# Side-chain replacements in a minibinder against a bacterial C-methyltransferase domain-containing protein

The target is a bacterial C-methyltransferase domain-containing protein.

Target sequence: MNSFMESLRDVERKVDHLLKAQRIVIFGASSGGLQALEMLNNLNKSPSFFTDNDQGKWEKYVNGIRVVPPTELKVIDPDVIIIGSKVYEDEMMEQLSSYGLRDRAYSLDFLELLLMGKFLSRLFEKLR

Starting binder sequence: MEPLTEDDFKQMEKMLDVVKRTNDPAMKFVYATGSRELLEAAKRQGVNPRAVERVERKLAEVES

All structures and binding outcomes here are computational predictions, and none has been measured.

## The binder's N-terminal loop and helices

Trial 1 introduces T5D and F29Y, which leave predicted affinity about the same. Binder Asp5 forms a salt bridge with target Lys126, while Tyr29 keeps target Phe4 but loses Ser3 and Ser7. The starting binder remains the parent sequence, the best design so far, on which each trial builds.

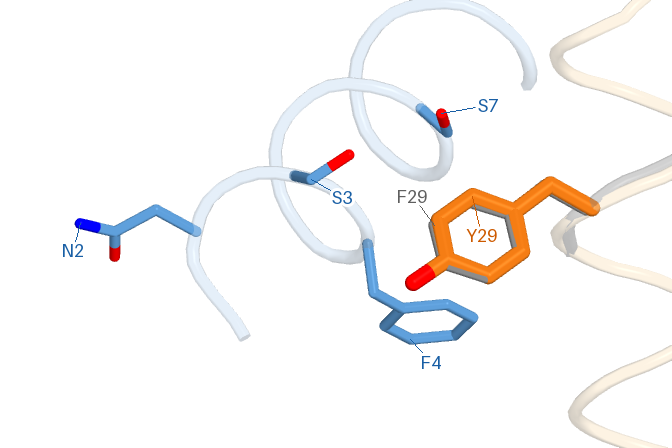
F29Y near target Ser3, Phe4 and Ser7, with the old side chain gray, the new one orange and target residues blue. The close-ups each come from a single predicted structure, whose polar contacts are dashed; the text follows the consensus of the predictions, so the two can differ.

In trial 2, R21K and L38F are expected to reduce affinity. Binder Phe38 meets the same hydrophobic residues as leucine, but Lys21 loses arginine's salt bridges to target Asp109 and Glu112. Positive charge alone may not substitute for arginine's longer reach and branched tip.

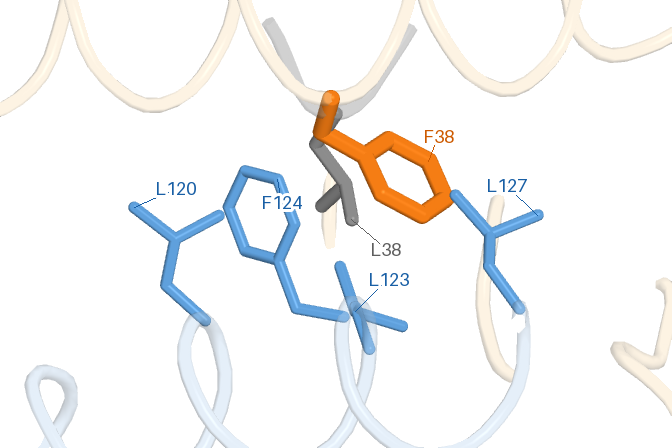
L38F beside target Leu123, Phe124 and Leu127.

Trial 3 pairs M1I with E2M, with no appreciable predicted change. The binder's first residue shifts from target Leu127 to Arg128. Its second keeps a backbone-to-backbone hydrogen bond with target Lys126, which needs no particular side chain.

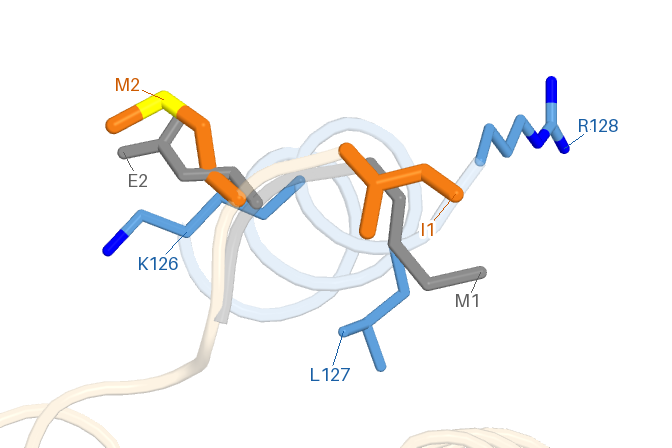
M1I and E2M near target Lys126, Leu127 and Arg128.

## The binder's second helix

The replacements Y31A and E37I in trial 4 give a large predicted loss. Binder Tyr31 lies against target Leu113, Gly117 and Leu120 and hydrogen-bonds to the Leu113 backbone, whereas alanine makes no lasting contact. Since binder Ile37 still meets target Phe124, the missing ring is the likelier cause.

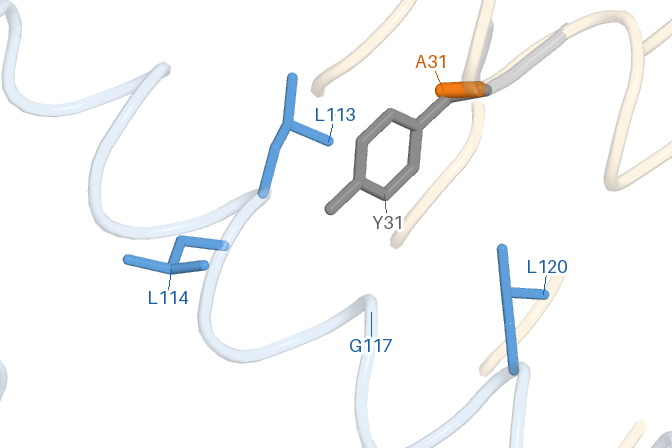
Y31A facing target Leu113, Gly117 and Leu120.

Trial 5, with A26I and F29Y, is predicted to bind far more weakly. Binder Ala26 fits against target Ser7 and Asp10, but isoleucine holds neither, and Tyr29 retains only target Ser7. F29Y is tolerated in trial 1, which suggests that position 26 lacks room for a branched side chain.

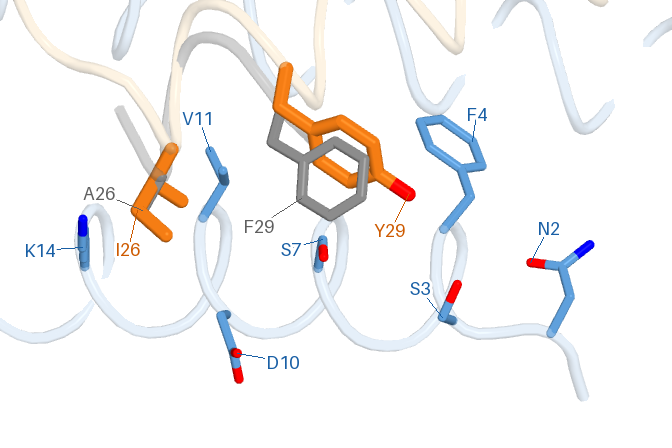
A26I and F29Y near target Phe4, Ser7 and Asp10.

Trial 6 makes A26S alone and is expected to enhance affinity. Serine preserves the contacts with target Ser7 and Asp10 and adds a hydrogen bond to Asp10. Its hydroxyl plausibly gives the carboxylate a partner with little extra bulk. A26S enters the parent sequence.

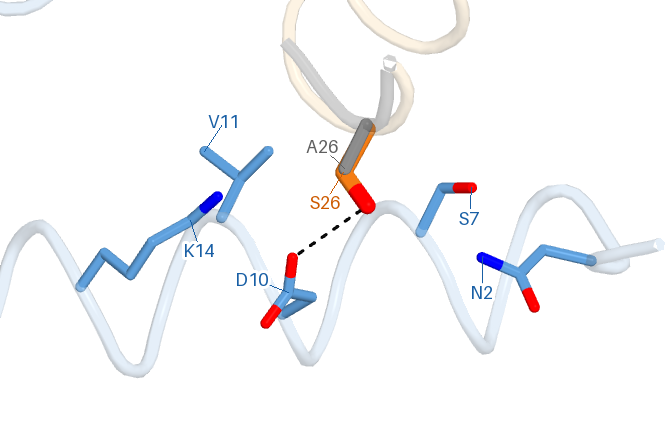
A26S beside target Ser7 and Asp10.

## The binder's first helix and flanking loops

For V18L and V19L in trial 7, predicted affinity is essentially unchanged. Binder Leu18 keeps valine's contacts with target Asp109, Glu112 and Leu113, and Leu19 engages Leu113 more fully. The binder's first two residues lose contacts, possibly offsetting any benefit.

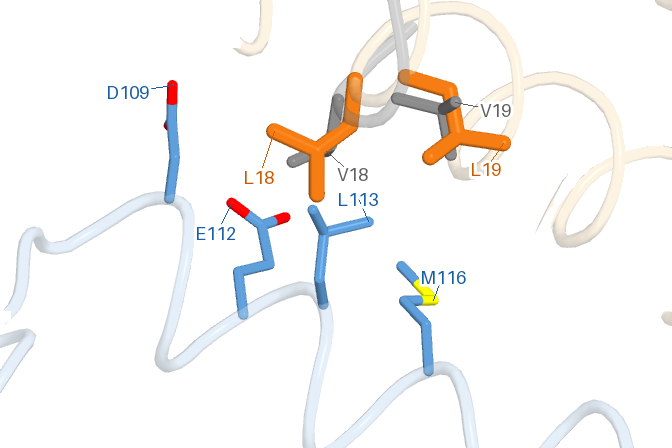
V18L and V19L near target Asp109, Glu112 and Leu113.

Trial 8 combines P3K and N23K and is predicted to match the parent sequence. Both positions previously only graze the target. Now Lys3 rests against target Lys126 and Leu127, and Lys23 forms a salt bridge with target Asp90, but contacts at binder positions 1 and 2 are again lost.

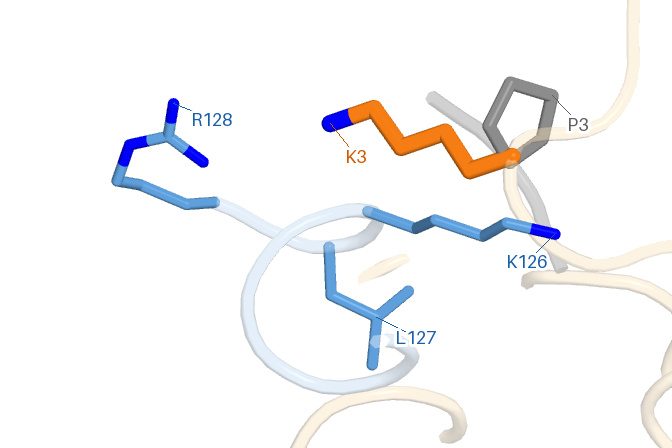
P3K beside target Lys126 and Leu127.

## The target's N-terminal helix

In trial 9, S26D and F29L bring a predicted loss. Binder Leu29 keeps phenylalanine's contacts with target Phe4 and Ser7. Asp26 hydrogen-bonds to target Ser7 but gives up the bond to Asp10 and sets a negative charge beside it, so repulsion is a reasonable explanation.

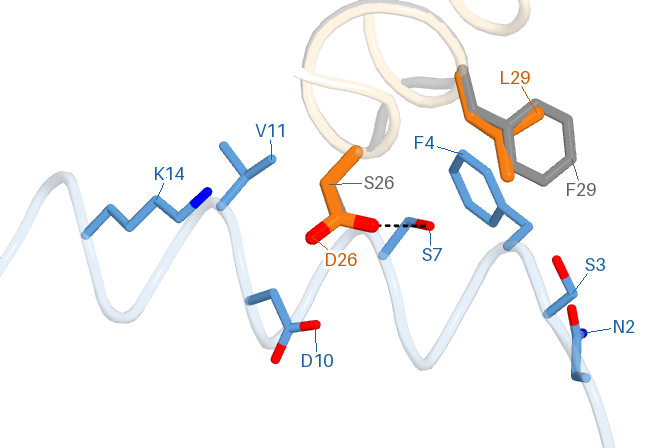
S26D and F29L near target Phe4, Ser7 and Asp10.

Trial 10 introduces M15L and S26H, which are expected to reduce affinity sharply. Binder Leu15 still contacts target Met116 and Leu120, whereas His26 loses serine's hydrogen bond and scarcely meets target Asp10. Although polar, its ring is probably too large for this site.

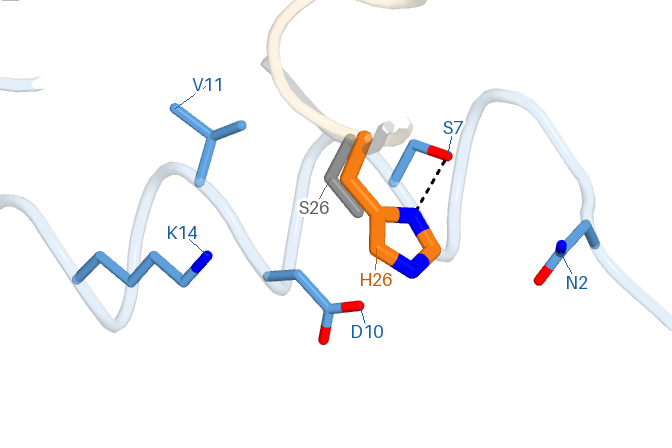
S26H near target Ser7 and Asp10.

With E2Q and F29K, trial 11 shows little predicted difference. Binder Gln2 loses the salt bridge to target Lys126 but keeps the backbone hydrogen bond. Lys29 still lies against target Phe4 and Ser7, suggesting that this position does not require a ring.

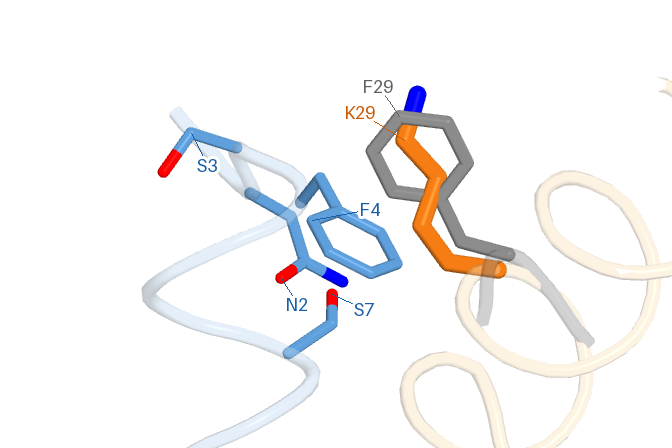
F29K beside target Phe4 and Ser7.

## Both binder helices and their adjoining loops

Trial 12 makes V18Y and R21Y, and the predicted loss is large. Binder position 18 trades target Asp109 for Met116, while Tyr21 cannot reproduce arginine's salt bridges to target Asp109 and Glu112. As in trial 2, losing these charge pairs may matter, although neither trial isolates that effect.

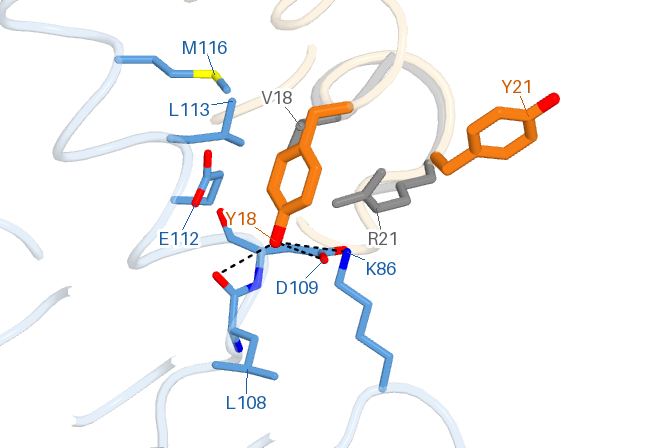
V18Y and R21Y near target Asp109, Glu112, Leu113 and Met116.

The S26Y and G34F design of trial 13 is predicted to bind much more weakly. Binder Phe34 reaches target Leu120 and Phe124, where glycine offers almost nothing. Tyr26, however, loses the hydrogen bond to target Asp10 and only brushes Ser7, consistent with the other bulky replacements there.

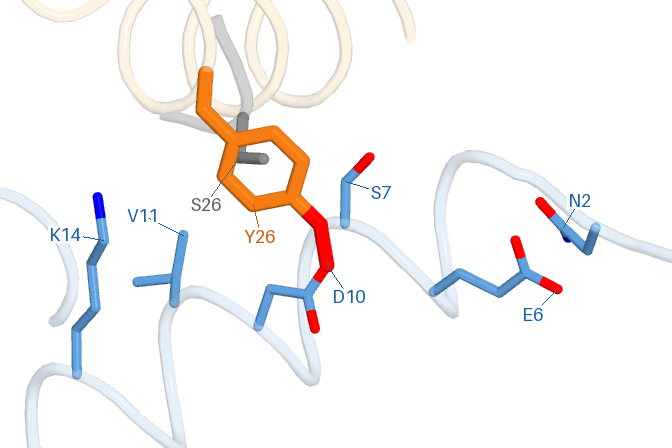
S26Y near target Ser7 and Asp10.

Trial 14 joins Q11G with G34A for a predicted gain. Binder Ala34 sets its methyl group against target Phe124, and binder Ala41 regains contact with target Leu127. Alanine also generally stabilizes helices better than glycine. Gly11 largely gives up glutamine's contact with target Phe119, so G34A seems the likelier contributor, though it is not tested alone. Both replacements join the parent sequence.

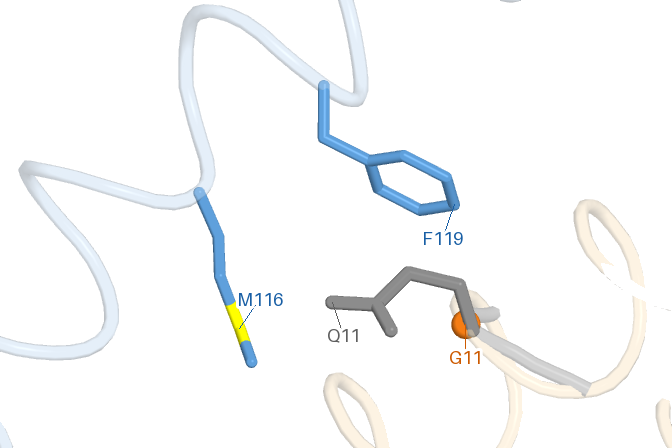
Q11G near target Met116 and Phe119.

In trial 15, E2D and D8F are expected to reduce affinity. Binder Glu2 and Asp8 both form salt bridges with target Lys126 in the parent sequence. The shorter Asp2 disengages, losing the backbone hydrogen bond too, and uncharged Phe8 keeps only target Leu123. Depriving the lysine of both acidic partners probably contributes, as may the contacts lost by binder Leu4 and Met12.

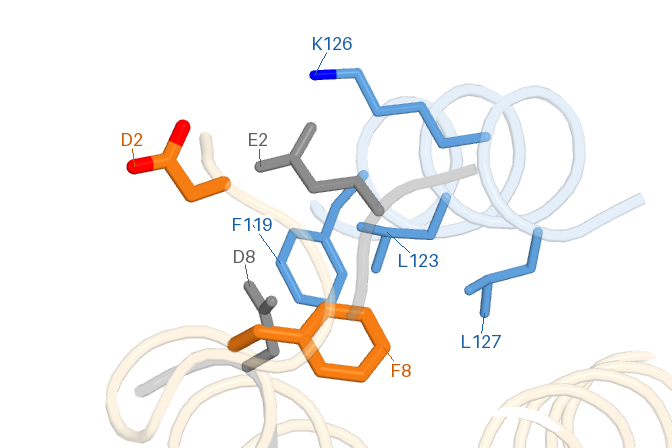
E2D and D8F near target Leu123 and Lys126.

Trial 16 brings in F29N and Y31W, and predicted affinity holds roughly steady. Binder Asn29 loses target Ser3 and Phe4 but hydrogen-bonds to Ser7. Trp31 covers target Leu113 and Leu120 without tyrosine's hydrogen bond, suggesting that aromatic bulk matters more here than the hydroxyl.

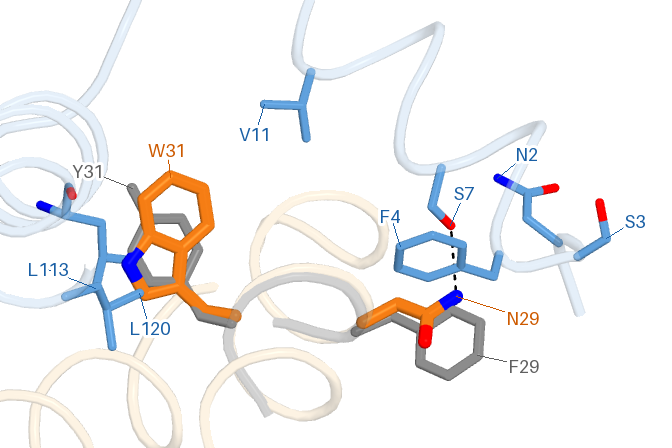
F29N and Y31W near target Ser7, Leu113 and Leu120.

With T22V and N23K, the trial 17 design is predicted to bind more tightly. Binder Val22 keeps target Leu113 and adds Asp109, while Lys23 forms a salt bridge with target Asp90. Nearby, binder Val19, Asp24 and Met27 gain contacts with target Leu113, Phe110 and Leu114, respectively. The same salt bridge accompanies no predicted gain in trial 8, so the nonpolar valine may help seat this loop, but its effect is not isolated. Both replacements are kept.

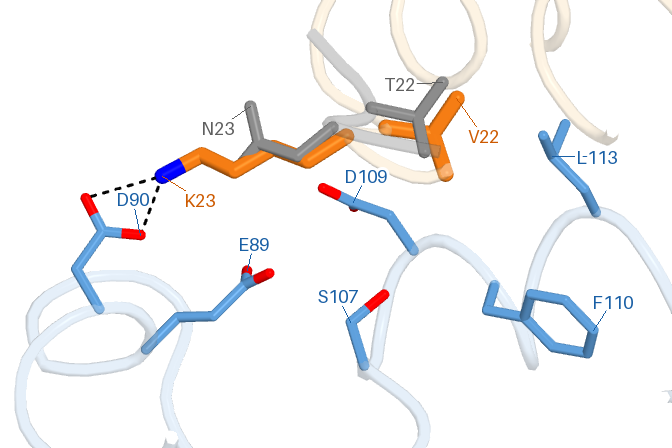
T22V and N23K near target Asp90, Asp109 and Leu113.

## The whole interface

The best design carries Q11G, T22V, N23K, A26S and G34A. Its interface is modelled with confidence, and it is predicted to bind far more tightly than the starting binder.

Final binder sequence: MEPLTEDDFKGMEKMLDVVKRVKDPSMKFVYATASRELLEAAKRQGVNPRAVERVERKLAEVES

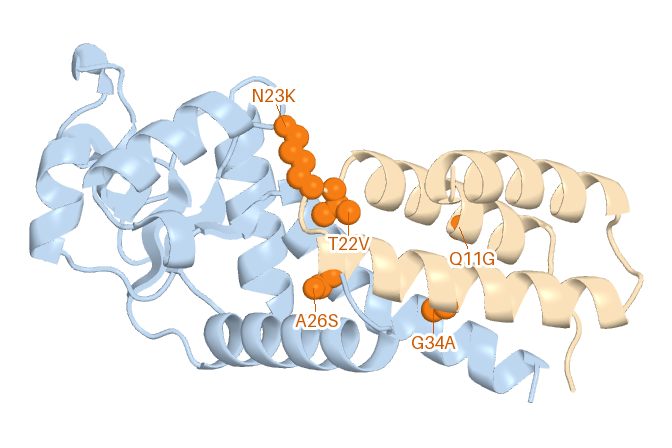
The final complex, with the target pale blue, the binder pale orange and side chains that differ from the start as orange spheres.

The predictions favor a hydrophobic binder face along the target's C-terminal helix, from Leu113 to Leu127. Binder Leu4, Met12, Met15, Met27 and Leu38 supply much of it, together with a large aromatic residue at position 31 and, probably, valine at 22 and alanine at 34. Binder Val30 and Thr33 cover the target's N-terminal helix, where the clearest preference is a small hydrogen-bond donor at binder position 26, with serine facing target Asp10.

Around this core, the predictions favor complementary charges: binder Arg21 for target Asp109 and Glu112, an acidic residue such as binder Asp8 for target Arg122 and Lys126, and possibly binder Lys23 for target Asp90. Binder positions 1 and 29 appear more permissive. The changes to avoid, each inferred from paired replacements, are bulk or negative charge at position 26, removal of the ring at 31, and loss of the salt bridges at 8 and 21.